The target was a CdiI immunity protein domain-containing protein from Bacillaceae.

Target sequence: MDNFKKPEMLKYFMSGYFNQSVSWSDLEGLATDFKEREPKSMVKQLISELKMLQDVLQKGDKETWREIEKYVNEYSMRYLDFEDGPEFINTVLKAIQ

Starting minibinder sequence: MSDEELEEELRKLEEKIDEIENEIIELVRNGGDNGEFGKKLEEYRYYYRLYFELKAIYEERQQ

Computed backbone of the complex, before any changes:
């Protein structure tokens, strides 16, 4: 059993919104769509998960980042490198907060 | 609804979501056509919202 709560909502976002079929220039618009289309409880969960990822980035924990990245991108066909993490998280949080 | 019934419904939803996710990956890989991708995404949202709501109820009962 895992000792941390998996970011299931981010996985849903990556699979259904920000997958390989779109580009980085679409990210802010897709995050806005998520906020407008999904229940507030799901938006709130995504915010919580992204704040956890901010902590992982701040700690420089590349191993935890890679484990999370593999999980959330299982069906997105994307790769979210550690160095792209701040831009990704800041863009999405700016749109959904 | 009993905990057992709730667990069974969650299992069914997880299986359905896994099916949908695999179908989405195939559409992305194959360049998915016009409306087929959009219809699959709407199906995904429907079942994921049900799953999320039911899971929250189940987790509340486990506290």
């Amino acid at each position: 059993m895992d000792n941390f709560k998996k970011p299931e909502m981010l996985k849903y976002f990556m699979s259904g919104y920000f997958n390989q079929s779109v580009s980085w220039s679409d990210l802010e618009g897709l995050a806005t769509d998520f906020k407008e289309r999904e229940p507030k409880s799901m938006v709130k969960q995504l915010i919580s998960e992204l704040k956890m990822l901010q902590d992982v980035l701040q700690k420089g924990d590349k191993e935890t980042w890679r484990e999370i990245e593999k999980y959330v991108n299982e069906y997105s066909m994307r790769y979210l490198d550690f160095e792209d993490g701040p831009e990704f998280i800041n863009t999405v949080l700016k749109a959904i907060q | 609804m009993s905990d057992e019934e709730l667990e069974e419904e969650l299992r069914k939803l997880e299986e359905k979501i896994d099916e949908i996710e695999n179908e989405i990956i195939e559409l992305v890989r194959n360049g998915g056509d016009n409306g087929e991708f959009g219809k699959k995404l709407e199906e995904y949202r429907y079942y994921y919202r049900l799953y999320f709501e039911l899971k929250a109820i189940y987790e509340e009962r486990q506290q």

All structures and outcomes here were computed predictions, and none was measured in a laboratory.

The first variant, K55L, was predicted to bind far worse than the starting design, which served as the baseline. K55, on the binder's second helix, had formed a salt bridge with target E8. With leucine there, the binder could not be placed confidently, suggesting that the charge pair helped anchor it.

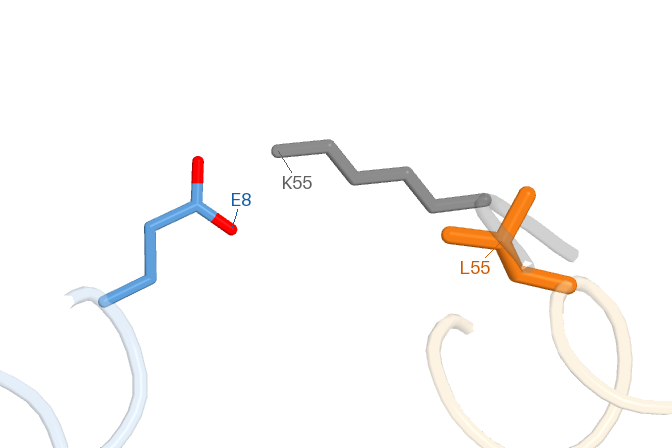
K55L beside target E8, with the old side chain in gray, the new one in orange and the target residue in blue. These views use one predicted model apiece and draw its polar contacts as dashes; the description keeps to bonds found in a majority of the models.

R49D, on the same helix, was also predicted to bind far worse. The arginine had made a salt bridge with target E38, hydrogen-bonded to the backbone of target R37 and rested against target P39. No reliable complex emerged, plausibly because aspartate replaced attraction to E38 with repulsion.

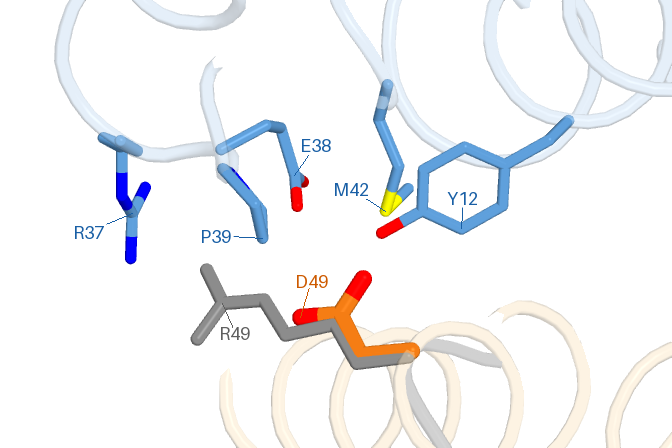
R49D laid onto the earlier design's pose, with target Y12, R37, E38, P39 and M42.

With E59K, near the end of the second helix, the design was predicted to bind worse. Neither glutamate nor lysine touched the target consistently, so the contacts did not explain the result.

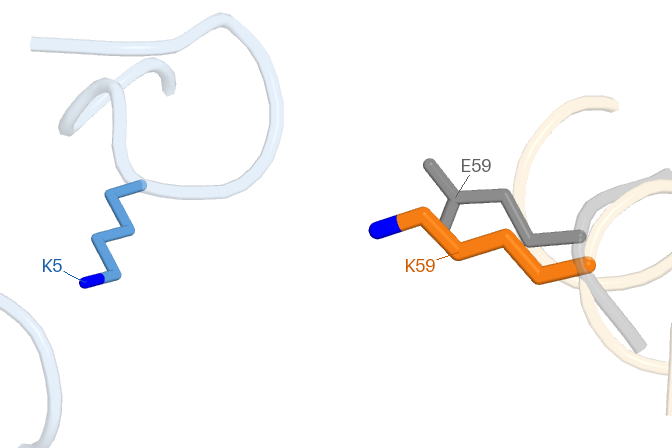
E59K with target K5.

The swap I25N, in the first helix, was predicted to bind better. Isoleucine had lain against target Y75 and M77. Asparagine kept those contacts and added a hydrogen bond to the Y75 backbone, which a hydrocarbon side chain cannot make. That bond probably helped, although other contacts changed too: binder N22 reached target Y75, while binder R45 lost its hydrogen bond to target Y17. This variant became the baseline.

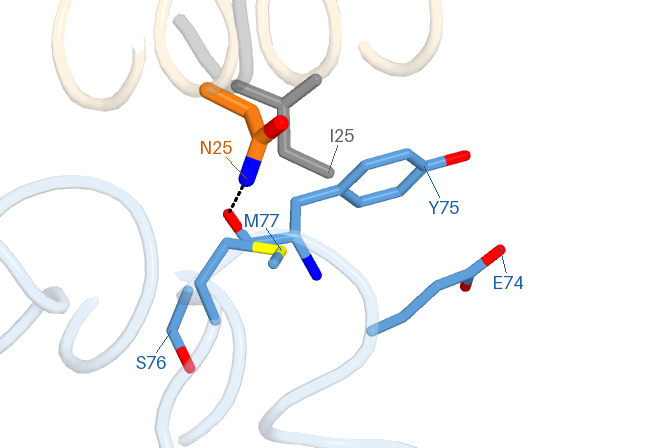
I25N with target E74, Y75, S76 and M77.

E21S, a helical turn away, gave a design predicted to bind far better. Both side chains touched target Y75, but with serine the binder shifted, bringing its I17 and D18 against that ring while its N22 and N25 stopped packing there. A small polar residue may have let the helix settle more comfortably around the tyrosine. The baseline now carried E21S + I25N.

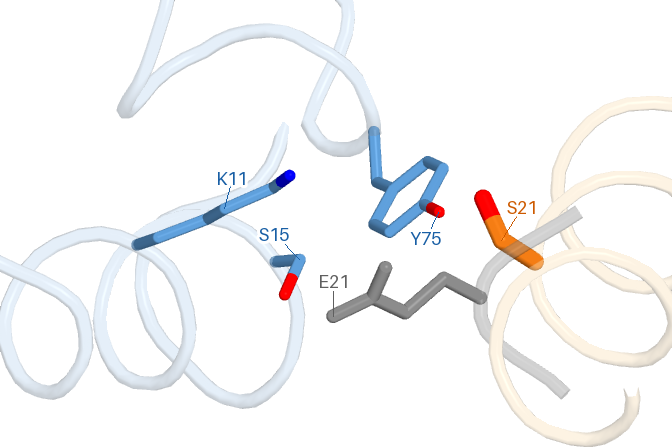
E21S with target K11, S15 and Y75.

Repeated on this baseline, K55L was again predicted to bind much worse. Lysine had both packed against target E8 and paired with its charge, whereas leucine made no lasting contact. The hydrogen bonds from binder D18 and N25 to target Y75 also disappeared, suggesting that the salt bridge steadied distant parts of the interface.

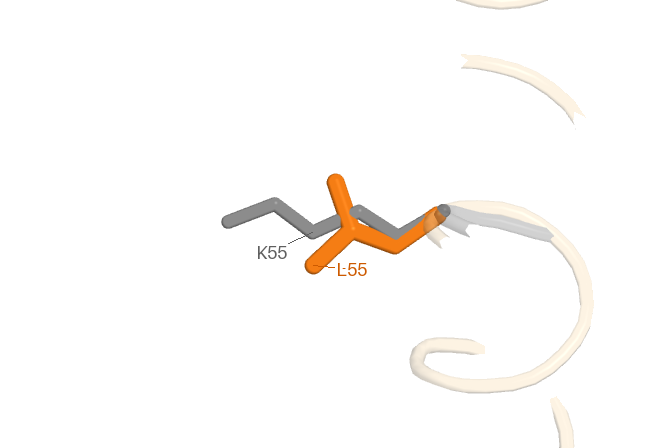
K55L, with the old binder laid onto the new pose.

The combination Y48H + F52L + K55L was predicted to bind far worse. On the second helix, Y48 had leaned on target Y12, F52 had covered target E8, M9, Y12 and M42, and K55 had paired with E8. The variant had no dependable placement. Since K55L was damaging alone, the cost of shrinking the aromatic residues could not be judged.

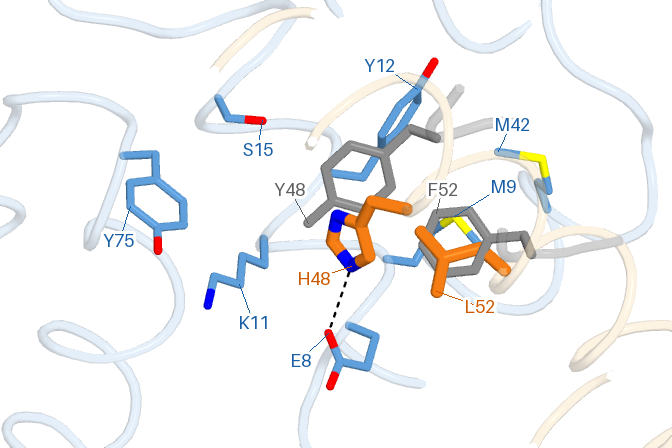
Y48H + F52L with nearby target residues, including E8, M9, Y12 and M42.

For R49Y, predicted binding was much worse. Tyrosine preserved the arginine's packing against target E38 and M42, but offered E38 a hydrogen bond in place of a salt bridge. Binder L41 and Y44 also lost contact with target G16. Together with R49D, this pointed to a need for positive charge at position 49.

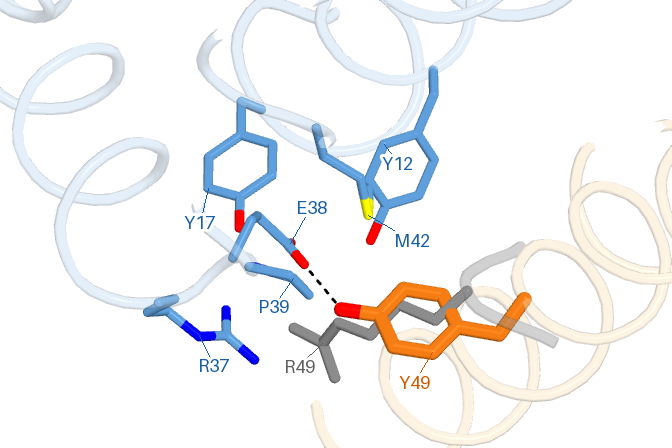
R49Y with nearby target residues, including R37, E38, P39 and M42.

Y44F, which removed a hydroxyl from the second helix, was predicted to bind worse. The ring still sat against target S15 and G16, but its hydrogen bond to S15 was gone, as was the one between binder D18 and target Y75. The hydroxyl therefore seemed to add something that ring packing could not supply.

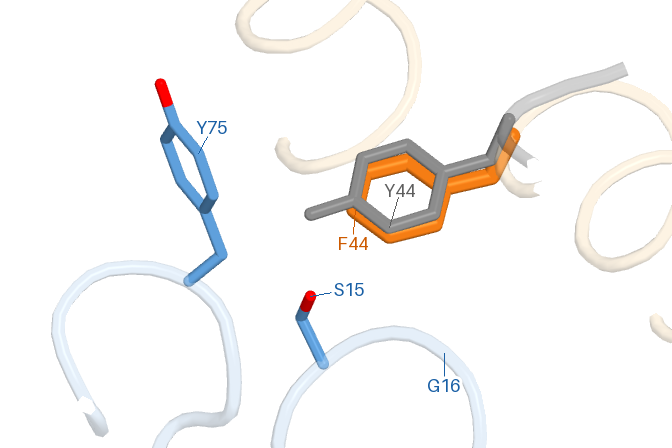
Y44F with target S15, G16 and Y75.

The variant L41N + R45V + R49M was predicted to bind far worse. Binder L41 had touched target G16, and binder R45 had stretched along target Y12 and Y17 while hydrogen-bonding to the G16 backbone. Binder R49 had supplied the salt bridge to target E38. No convincing arrangement remained. Losing the arginines' polar interactions was a plausible cause, but no swap could be singled out.

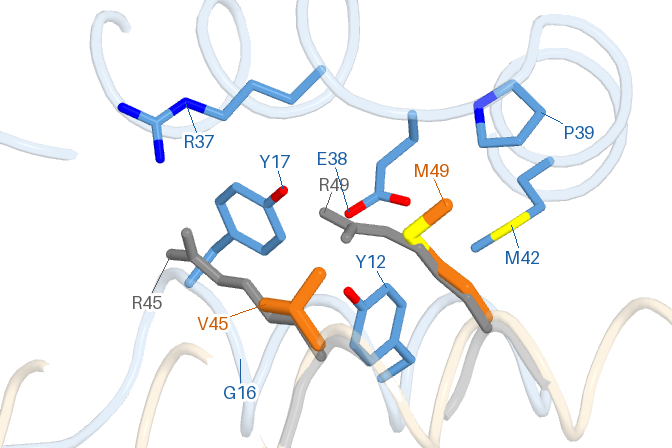
R45V + R49M laid onto the earlier design's pose, with target residues including Y12, G16, Y17 and E38.

Y48F left the design predicted to bind much worse. Tyrosine had packed against target Y12, and phenylalanine reached target M9 and M42 as well. However, the binder moved, losing the packing of its I17 and the hydrogen bond of its D18 with target Y75. Broader local packing apparently did not repay the disturbance to the first helix.

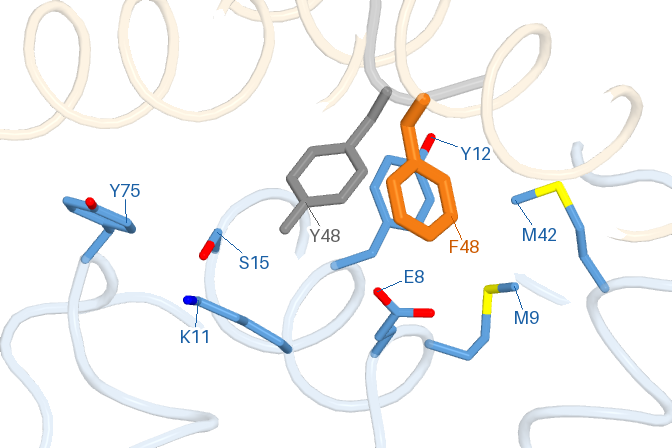
Y48F with nearby target residues, including M9, Y12, M42 and Y75.

Spanning both helices, D18L + N25M + R45Y was predicted to bind far worse. Each original side chain had made a hydrogen bond: D18 to target Y75, N25 to that residue's backbone and R45 to the backbone of target G16. With the more hydrophobic replacements, the binder's position was uncertain. Loss of those bonds may have mattered, though the effects could not be separated.

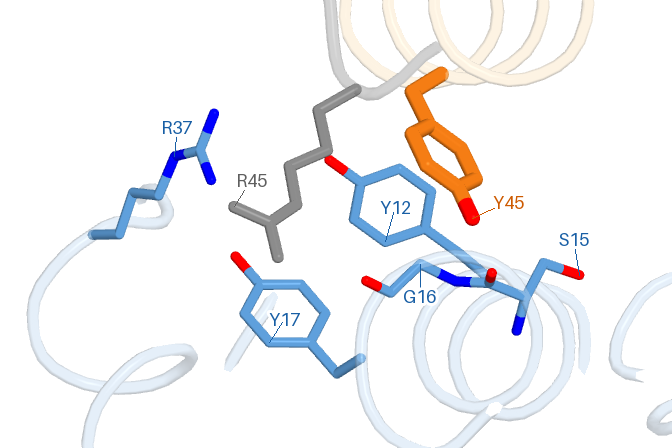
R45Y with target Y12, S15, G16, Y17 and R37.

Predicted binding was also far worse with Y48L. Leucine kept contact with target Y12 and added target E8, but the binder shifted, and its I24 and L41 met target Y75 as its I17 withdrew. Neither a plain ring nor an aliphatic side chain had substituted for tyrosine, suggesting that its full shape, hydroxyl included, helped set the binding orientation.

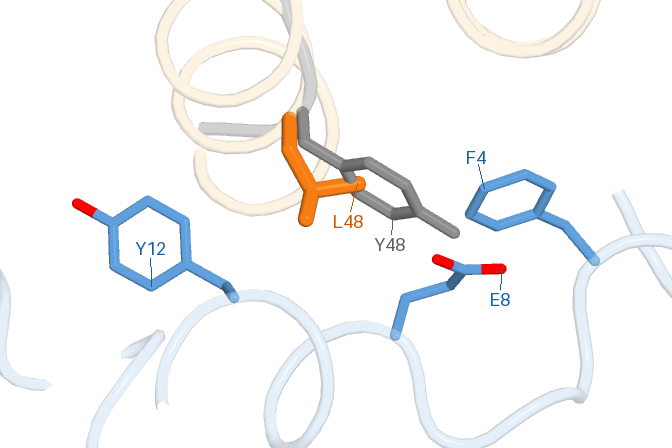
Y48L, with the old binder laid onto the new pose, beside target F4, E8 and Y12.

S21V, in the binder's first helix, was predicted to bind much worse. Valine still touched target Y75, but binder I17 and D18 no longer packed against it. Those contacts had appeared when serine replaced glutamate, so both the long side chain and the branched one were probably too bulky for this fit.

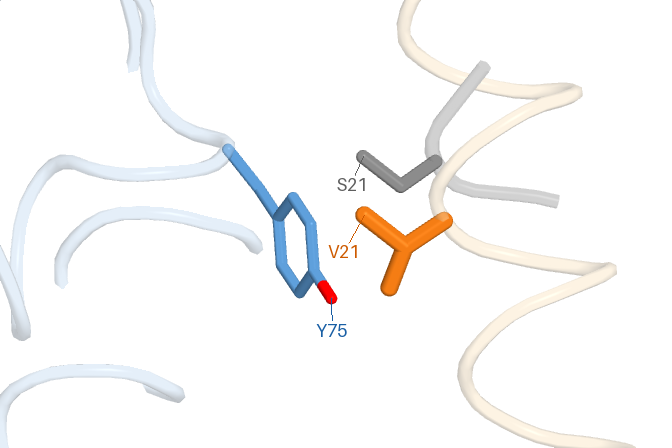
S21V with target Y75.

With R45I + Y48E + K55Y, the design was predicted to bind far worse. These swaps removed the arginine that bonded to the backbone of target G16, the ring against target Y12 and the charge paired with target E8. No trustworthy complex was obtained. The result agreed with the earlier sensitivity of positions 48 and 55, without isolating the role of position 45.

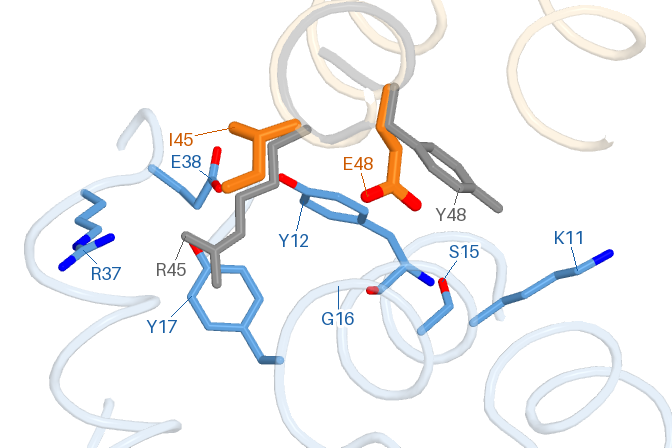
R45I + Y48E laid onto the earlier design's pose, with target residues including Y12, G16, Y17 and R37.

The variant D18K + I20L + V28F, all in the first helix, was predicted to bind better. Lysine kept the packing against target Y75 and gave up the aspartate's hydrogen bond, but also removed a negative charge near target E74. Position 20 had no consistent target contact before or after. Valine had only grazed target S21, whereas phenylalanine lay against target Q20 and S21, and binder N25 gained a hydrogen bond to Q20. Reduced repulsion and fuller packing were both plausible contributors, though neither was tested alone. All these swaps were kept.

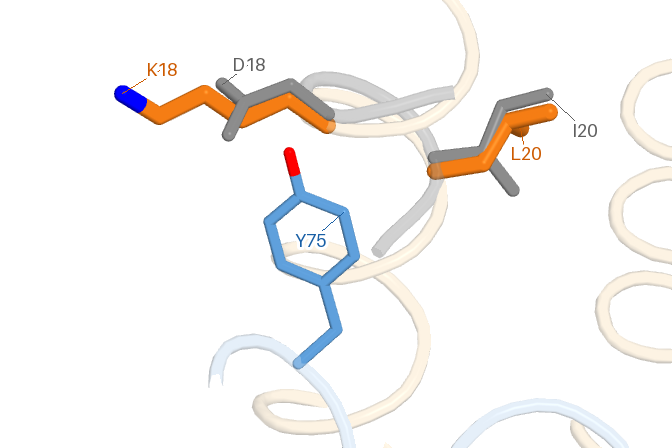
D18K + I20L with target Y75.

The best design overall thus carried D18K + I20L + E21S + I25N + V28F. It was predicted to bind far better than the starting design, with a confidently modelled interface.

Final minibinder sequence: MSDEELEEELRKLEEKIKELSNEINELFRNGGDNGEFGKKLEEYRYYYRLYFELKAIYEERQQ

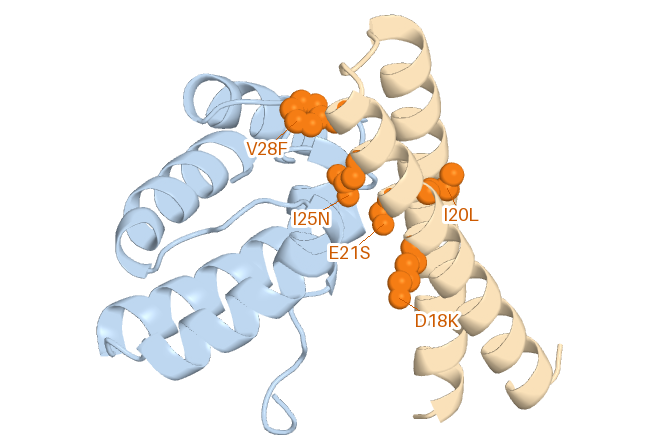
The final complex, with the target in pale blue, the binder in pale orange and the side chains that differ from the start as orange spheres.

Against this target, the predictions favored a second helix that combined positive charges with aromatic rings. Binder K55 and R49 paired with target E8 and E38, and tyrosine was preferred at position 44, bonding to target S15, and at position 48, against target Y12. Binder L41, R45 and F52 also lined this surface, but were changed only in combinations, so their individual requirements remained uncertain.

On the first helix, the predictions favored a close fit around target Y75, with a small serine at position 21 and an asparagine at position 25 to bond with the target backbone. Lysine at 18 and phenylalanine at 28 were favored as part of a group with leucine at 20. The changes to avoid were removing the positive charge at 49 or 55, replacing the tyrosine at 44 or 48, even with phenylalanine, and adding bulk at 21.